User: The target is a regulatory protein from Actinomycetes, possibly just one domain of it, and the binder is a nanobody.

Target sequence: MRTIPVNVSAFEAWLCVMLPEPRVANPDTGELRKDRETGQTMYSVGVCAIQGRNSSVIQVTVVGEPQGLILGAPVRVSDLEATPWDRDGRSGVAWRASALAPMQAPAGGRPSSSSAASAGPGATSRGEAR

Starting design: QVQLQESGGGLVQAGGSLRLSCAASGRTLGINSNGWYRQAPGKERELVATILIVGLTHYADSVRGRFTIARDNAKNTVYLQMNSLNPEDTAVYYCNALQIYLRRNKVNLYWGQGTQVTVSS

This is the structural model for those sequences.
Amino acid sequence: MRTIPVNVSAFEAWLCVMLPEPRVANPDTGELRKDRETGQTMYSVGVCAIQGRNSSVIQVTVVGEPQGLILGAPVRVSDLEATPWDRDGRSGVAWRASALAPMQAPAGGRPSSSSAASAGPGATSRGEAR
Amino acid sequence: QVQLQESGGGLVQAGGSLRLSCAASGRTLGINSNGWYRQAPGKERELVATILIVGLTHYADSVRGRFTIARDNAKNTVYLQMNSLNPEDTAVYYCNALQIYLRRNKVNLYWGQGTQVTVSS
Repeated sequence: MRTIPVNVSAFEAWLCVMLPEPRVANPDTGELRKDRETGQTMYSVGVCAIQGRNSSVIQVTVVGEPQGLILGAPVRVSDLEATPWDRDGRSGVAWRASALAPMQAPAGGRPSSSSAASAGPGATSRGEAR
Repeated sequence: QVQLQESGGGLVQAGGSLRLSCAASGRTLGINSNGWYRQAPGKERELVATILIVGLTHYADSVRGRFTIARDNAKNTVYLQMNSLNPEDTAVYYCNALQIYLRRNKVNLYWGQGTQVTVSS
């Protein structure tokens, strides 16, 4: 199976467009797909990649549940790989990353109001409350 | 079918301020986030700021503390307040709208035509 590393930095943004969902191994029983090495549940996340006037939506698999992703928000994508597949006249691409995290995740040196603002009731989705 | 119209660009001296507007019309239901991007001559376009429908915001490091993104839901309009401008902020500024229909697994991305901001020293 051929795996192709993706140059994530060549894209202008990566946005979360579907929140993490556990991958199902058996839809009849609800059995979840596990990573063989770690035993952790595998999750699928929808992300939109932006480059120029173009965009692509892909489903990215990660091991373990990504934390802090918010619909529509920028995402930090680590070690993205594409694995093309072809089966029974159908084809597609499997996307995997080592991690998906909020772009605002701590990177050292941003201690203050940004964190507090995120912790506030971001549920004040009402634009009138300015 | 969303149309975006930017306004508010122009020429300003360093240290000055401008406020950009991005008015949305058409089928605006399902717009989940808006963003401002900019492209300086000879450079790739970069993300400047994002605002989610729930009010959460994100800023590029180069503009944090100087620029503020805000949304007026009643007017379907997104604003970028740009303060303490410097010549490196000179660029064409583009707004966008990310429309997400979760049940239909459909994502649309719409762009405005851009507005020029020129900061003189």

How does the nanobody sit?

Reply: All structures and outcomes here are computational predictions, not assay results. Numbering runs sequentially along each chain, without an antibody scheme.

The binder's CDR1 and CDR2 meet the target loop from I70 to P74, where binder N32 and S33 hydrogen-bond to the G72 backbone. CDR3 lays hydrophobic side chains against target L15, V17, I50, V57 and L71. In the framework, binder R45 forms a salt bridge with target E12.

User: The first trial makes V54->I and V107->P in the binder. V54 in CDR2 has no lasting contact, while V107 in CDR3 rests on target V17 and V57. Is the variant affinity-enhancing, affinity-reducing or neutral?

Reply: Neutral, by prediction, so the starting design remains the current lead. I54 only grazes target I70 and P121. P107 keeps valine's partners, probably because its ring offers a similarly compact nonpolar surface.

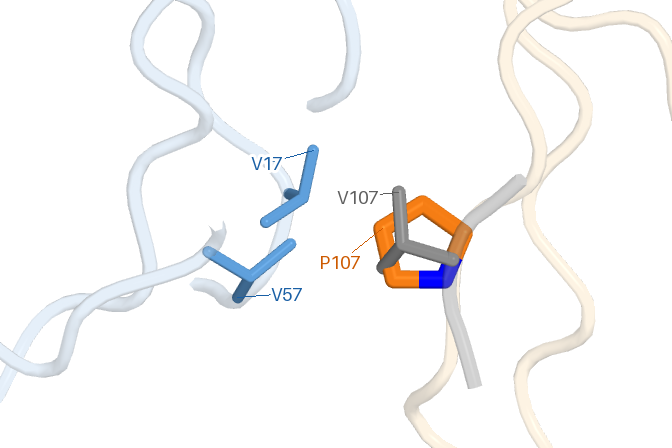
V107->P beside target V17 and V57, with the old side chain gray, the new one orange and target residues blue. Each close-up shows one of several predicted models, with close polar atoms joined by dashes; the text goes by what most predictions agree on, which may be fewer bonds.

User: How would you characterise the impact of S33->A with I53->R on the bound state? S33 hydrogen-bonds to target G72, and I53 in CDR2 has no regular partner.

Reply: The modelled bound state is about as stable, and neither mutation is kept. The binder resettles with A33 against G72 and R53 unengaged. Both S33's and N32's hydrogen bonds to G72 disappear, suggesting they are dispensable.

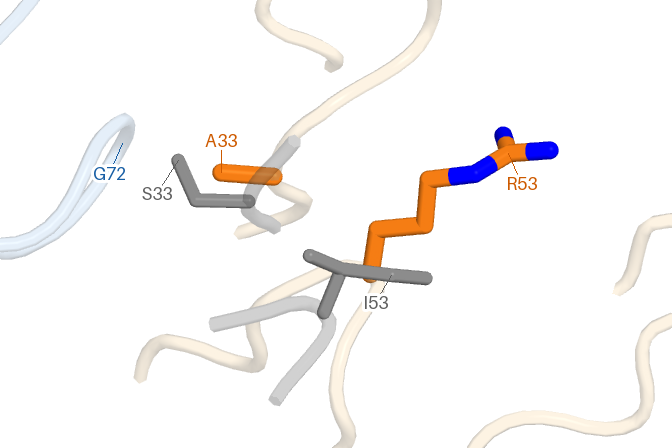
S33->A and I53->R, shown with target G72.

User: N105 in CDR3 lies against target M18. Is N105->R an improvement over the current lead?

Reply: Yes, a predicted improvement, and it becomes the current lead. The binder adjusts its position and R105 forms a salt bridge with target E21. Arginine's reach and positive charge likely explain the gain.

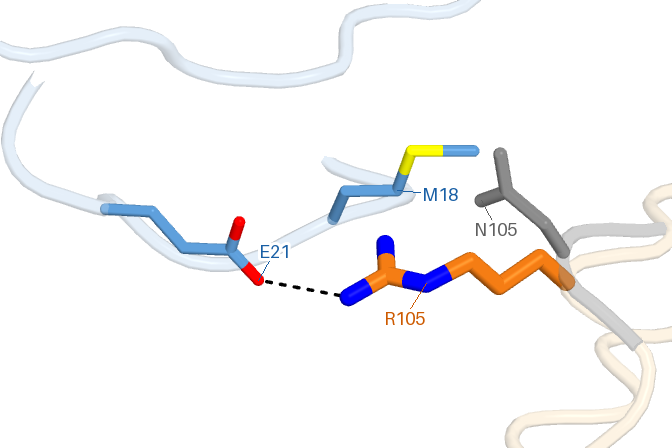
N105->R with target M18 and E21, the old binder overlaid on the new pose.

User: In the current lead, CDR2's L56 contacts target P106, and CDR3's L109 contacts target I50. Would you expect L56->T with L109->Q to destabilise the complex?

Reply: Yes, it is predicted to be greatly destabilised, and the pair is dropped. No reliable placement emerges, so new contacts are unknown. Putting polar groups against nonpolar partners plausibly hurts, but either mutation could be responsible.

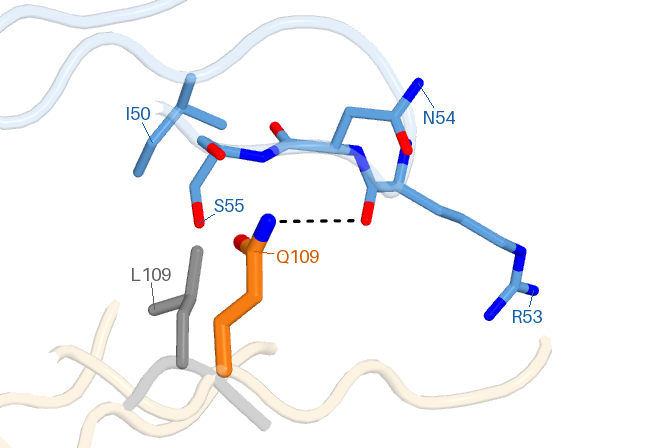
L109->Q with target I50, R53, N54 and S55.

User: L102 in CDR3 leans on target L71. Does L102->P bind more tightly than the current lead?

Reply: No, predicted binding is essentially unchanged, so leucine stays. The binder moves somewhat and P102 has no lasting partner, which suggests this contact with L71 contributes little.

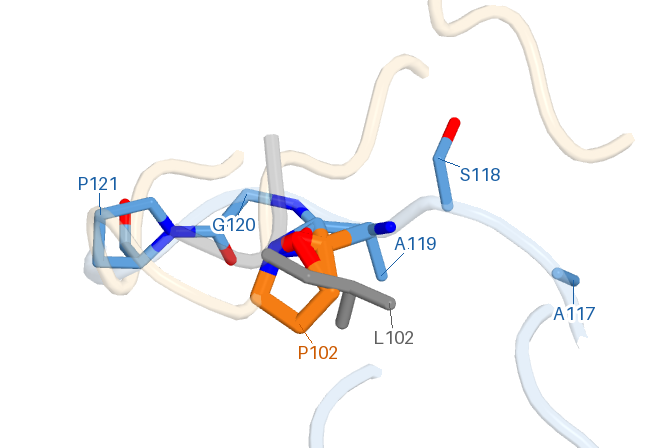
L102->P with target A117 through P121, the old binder overlaid on the new pose.

User: How would you classify I100->G with V107->I? In CDR3, I100 touches target V17 and L71, and V107 touches V17 and V57.

Reply: As strongly affinity-reducing in the prediction, so both are discarded. The variant has no dependable docked position. Glycine removes a hydrophobic side chain and loosens the loop, a likely cause, though crowding by I107 cannot be excluded.

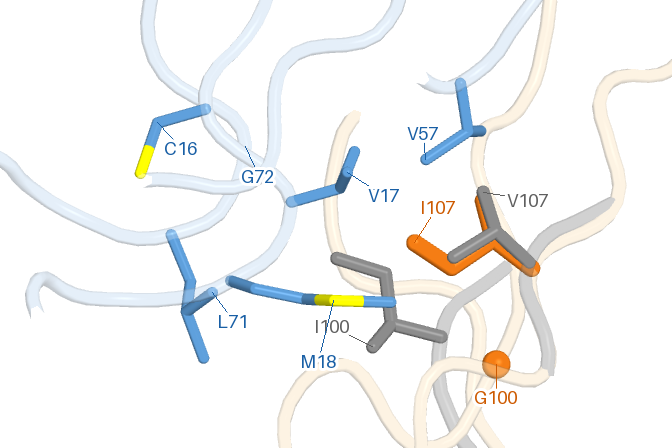
V107->I and I100->G overlaid on the earlier pose, with target C16, V17, M18, V57, L71 and G72.

User: What do L52->I and R105->G do to the bound state? L52 in CDR2 covers target I70, G72 and A73, and R105 pairs with E21.

Reply: The computed bound state is destabilised, and the current lead stands. In a somewhat altered pose, I52 keeps the same partners while G105 merely brushes M18. The lost salt bridge is the likelier cause, given arginine's earlier gain, although the two mutations are not separated.

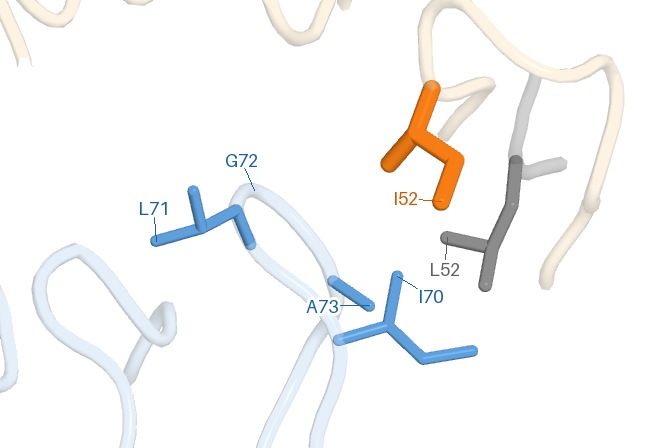
L52->I with target I70, L71, G72 and A73.

User: Is I100->F an improvement over the current lead, whose isoleucine spans target V17 and L71?

Reply: No, it is predicted to be a large step backward, so I100 stays. F100 touches L71 and G72 but leaves V17, and as the binder moves, N32 loses its hold on L71 and G72. With the glycine variant, this suggests a site that suits a medium-sized aliphatic side chain.

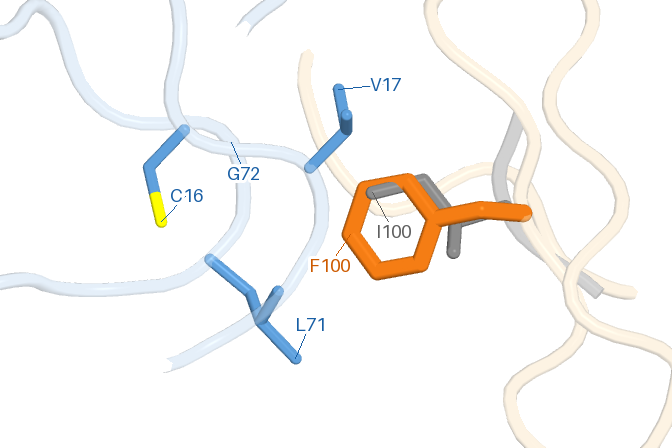
I100->F with target C16, V17, L71 and G72.

User: Would you expect S33->Y with V54->N to destabilise the complex? S33 bonds to the target's G72 backbone, and V54 has no consistent contact.

Reply: Yes, severely in the prediction, and neither is kept. No trustworthy binding arrangement appears. A rigid aromatic ring may not fit so close to the target backbone, but asparagine's share of the effect is unknown.

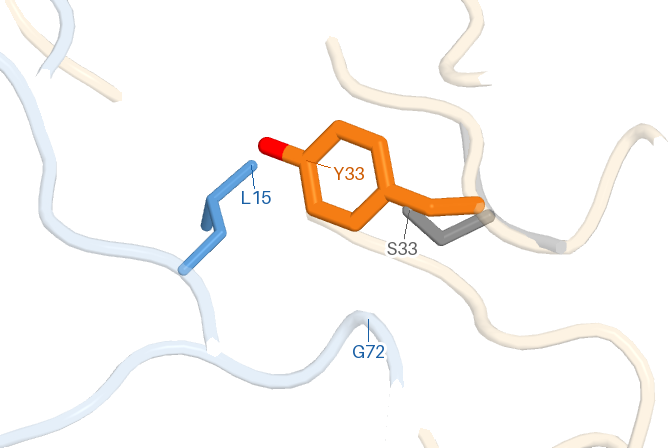
S33->Y overlaid on the earlier pose, with target L15 and G72.

User: Y59 in CDR2 makes a backbone hydrogen bond to target Q104, and L109 rests on I50. Does Y59->K with L109->I bind more tightly?

Reply: No, predicted binding is weaker, and the current lead is retained. I109 still meets I50, but the binder repositions and K59 loses the Q104 bond. Lysine has the same backbone groups, so that loss is probably indirect. Either mutation could be behind it.

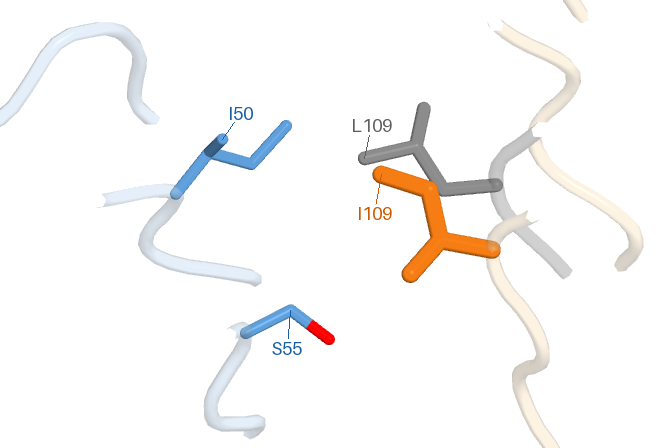
L109->I with target I50 and S55.

User: How would you classify S33->R alone, replacing the serine that bonds to target G72?

Reply: Neutral for predicted affinity, so serine stays. R33 also bonds to the G72 backbone and reaches target L15, but the binder adopts a different pose. Position 33 evidently need not be small, perhaps because a flexible side chain can find room when the binder rearranges.

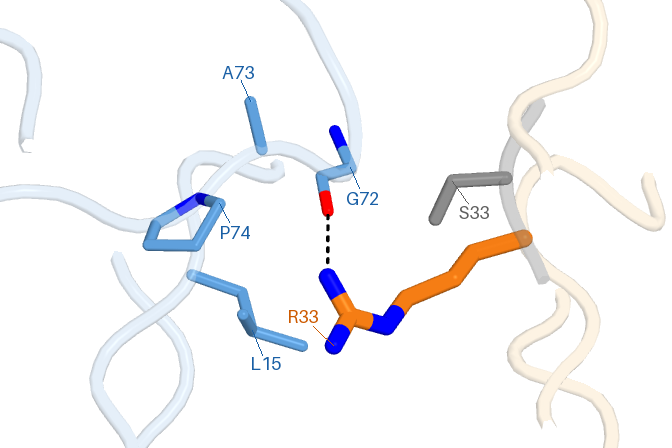
S33->R with target L15, G72, A73 and P74.

User: T57 in CDR2 only skims target A107. How does T57->Y affect the bound state?

Reply: The modelled bound state is destabilised, so threonine is kept. The binder is displaced somewhat, and Y57 makes just glancing contact with target R110, G120 and P121. The ring may add bulk without finding a pocket, though these contacts do not clearly explain the loss.

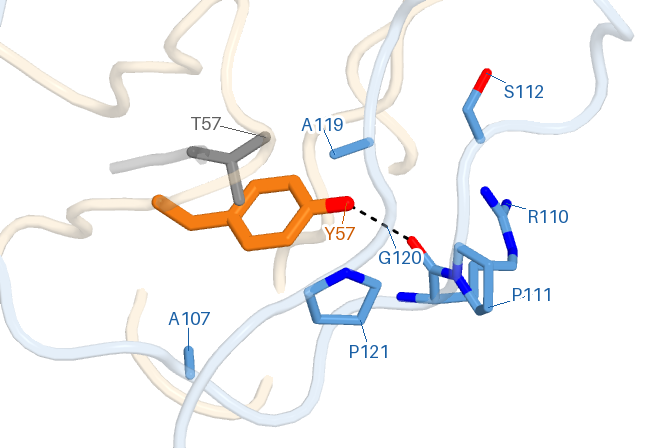
T57->Y with target A107, R110, P111, S112, A119, G120 and P121.

User: Is L102->S with V107->T an improvement? L102 touches target L71, and V107 touches V17 and V57.

Reply: No, it is predicted to be on par, and the current lead holds. With some movement of the binder, S102 hardly reaches L71, while T107 keeps both partners. Threonine has valine's shape, so compactness may matter more at 107 than being entirely nonpolar.

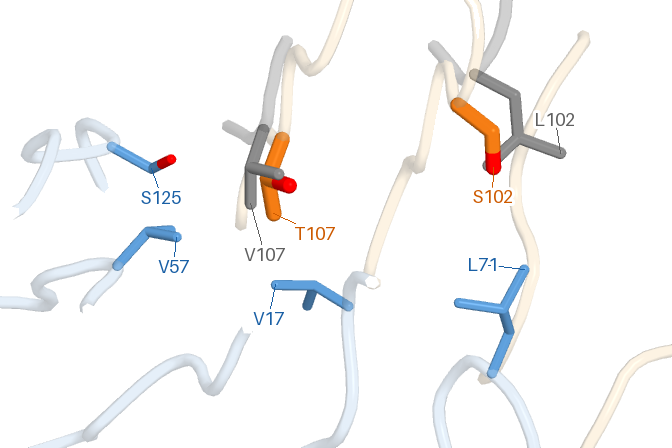
V107->T and L102->S with target V17, V57, L71 and S125.

User: Would you expect V54->T with H58->F to destabilise the complex? V54 has no stable partner, and H58 in CDR2 lies against target P74 and Q104.

Reply: No, the complex is predicted to be stabilised, and this becomes the current lead. F58 keeps those partners and adds target A73 and P106, although binder I100 slips off L71 as the pose adjusts. T54 remains unengaged. A nonpolar ring among prolines is the plausible source of the gain, but the mutations come only as a pair.

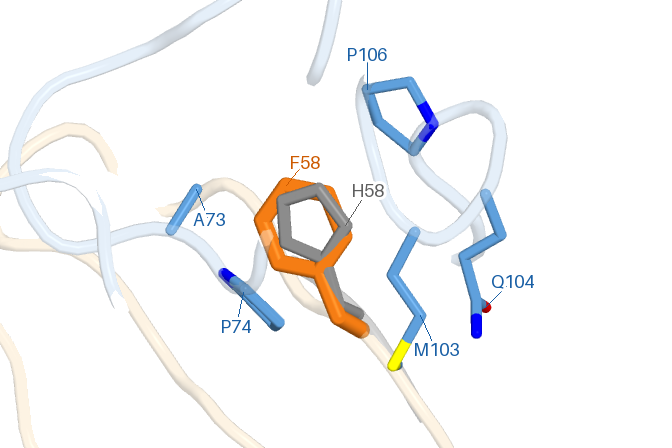
H58->F with target A73, P74, M103, Q104 and P106.

User: N32 in CDR1 touches target L71 and hydrogen-bonds to G72, and L102 also touches L71. Does N32->A with L102->I bind more tightly than the current lead?

Reply: Yes, it is predicted to bind more tightly and becomes the current lead. A32 gives up the hydrogen bond and only lightly meets L71 and G72. I102 contacts L71, and binder I100 regains its own contact there. The pair may let nonpolar side chains settle better around L71, though neither mutation can take sole credit.

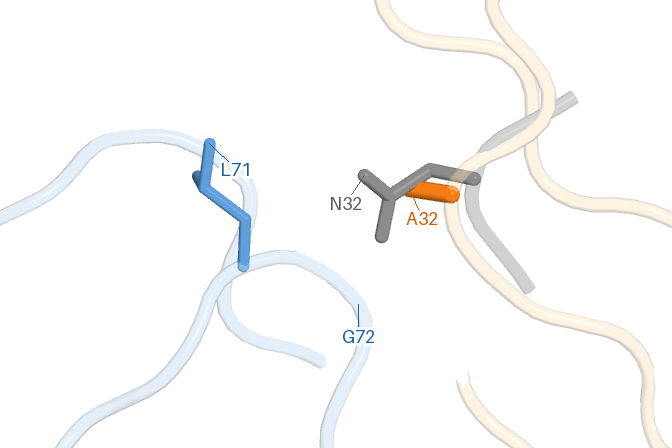
N32->A with target L71 and G72.

User: Which design is best overall?

Reply: That last one, carrying N32->A, V54->T, H58->F, L102->I and N105->R. It is predicted to bind far better than the starting design, with a confidently modelled interface.

Final design: QVQLQESGGGLVQAGGSLRLSCAASGRTLGIASNGWYRQAPGKERELVATILITGLTFYADSVRGRFTIARDNAKNTVYLQMNSLNPEDTAVYYCNALQIYIRRRKVNLYWGQGTQVTVSS

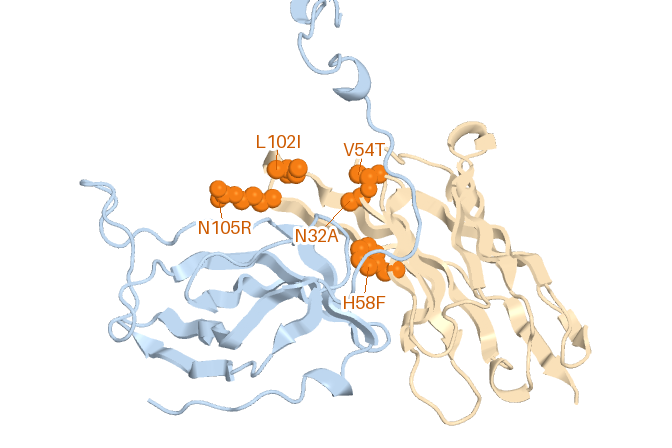
The final complex, with the target pale blue, the binder pale orange and side chains that differ from the start as orange spheres.

User: What does this target want from a binder?

Reply: The predictions favor broad hydrophobic coverage. Against target L15, V17, V57 and L71, that means binder L98, a medium aliphatic residue at 100 and a compact one at 107, with 102 more forgiving. Binder L109 and W111 cover target I50. In CDR2, L52 meets the target loop around G72, while L56 and F58 supply nonpolar surface near target P74 and P106.

Polar contacts persist from binder R45 to target E12, S33 to G72 and Y59 to Q104. Arginine is favored at 105, although its bridge to E21 is not among the final model's contacts.

The predictions argue against phenylalanine at 100 and tyrosine at 57. Less certainly, since these come in pairs, they disfavor glycine at 100 or 105, tyrosine at 33, lysine at 59, and polar replacements for the leucines at 56 and 109.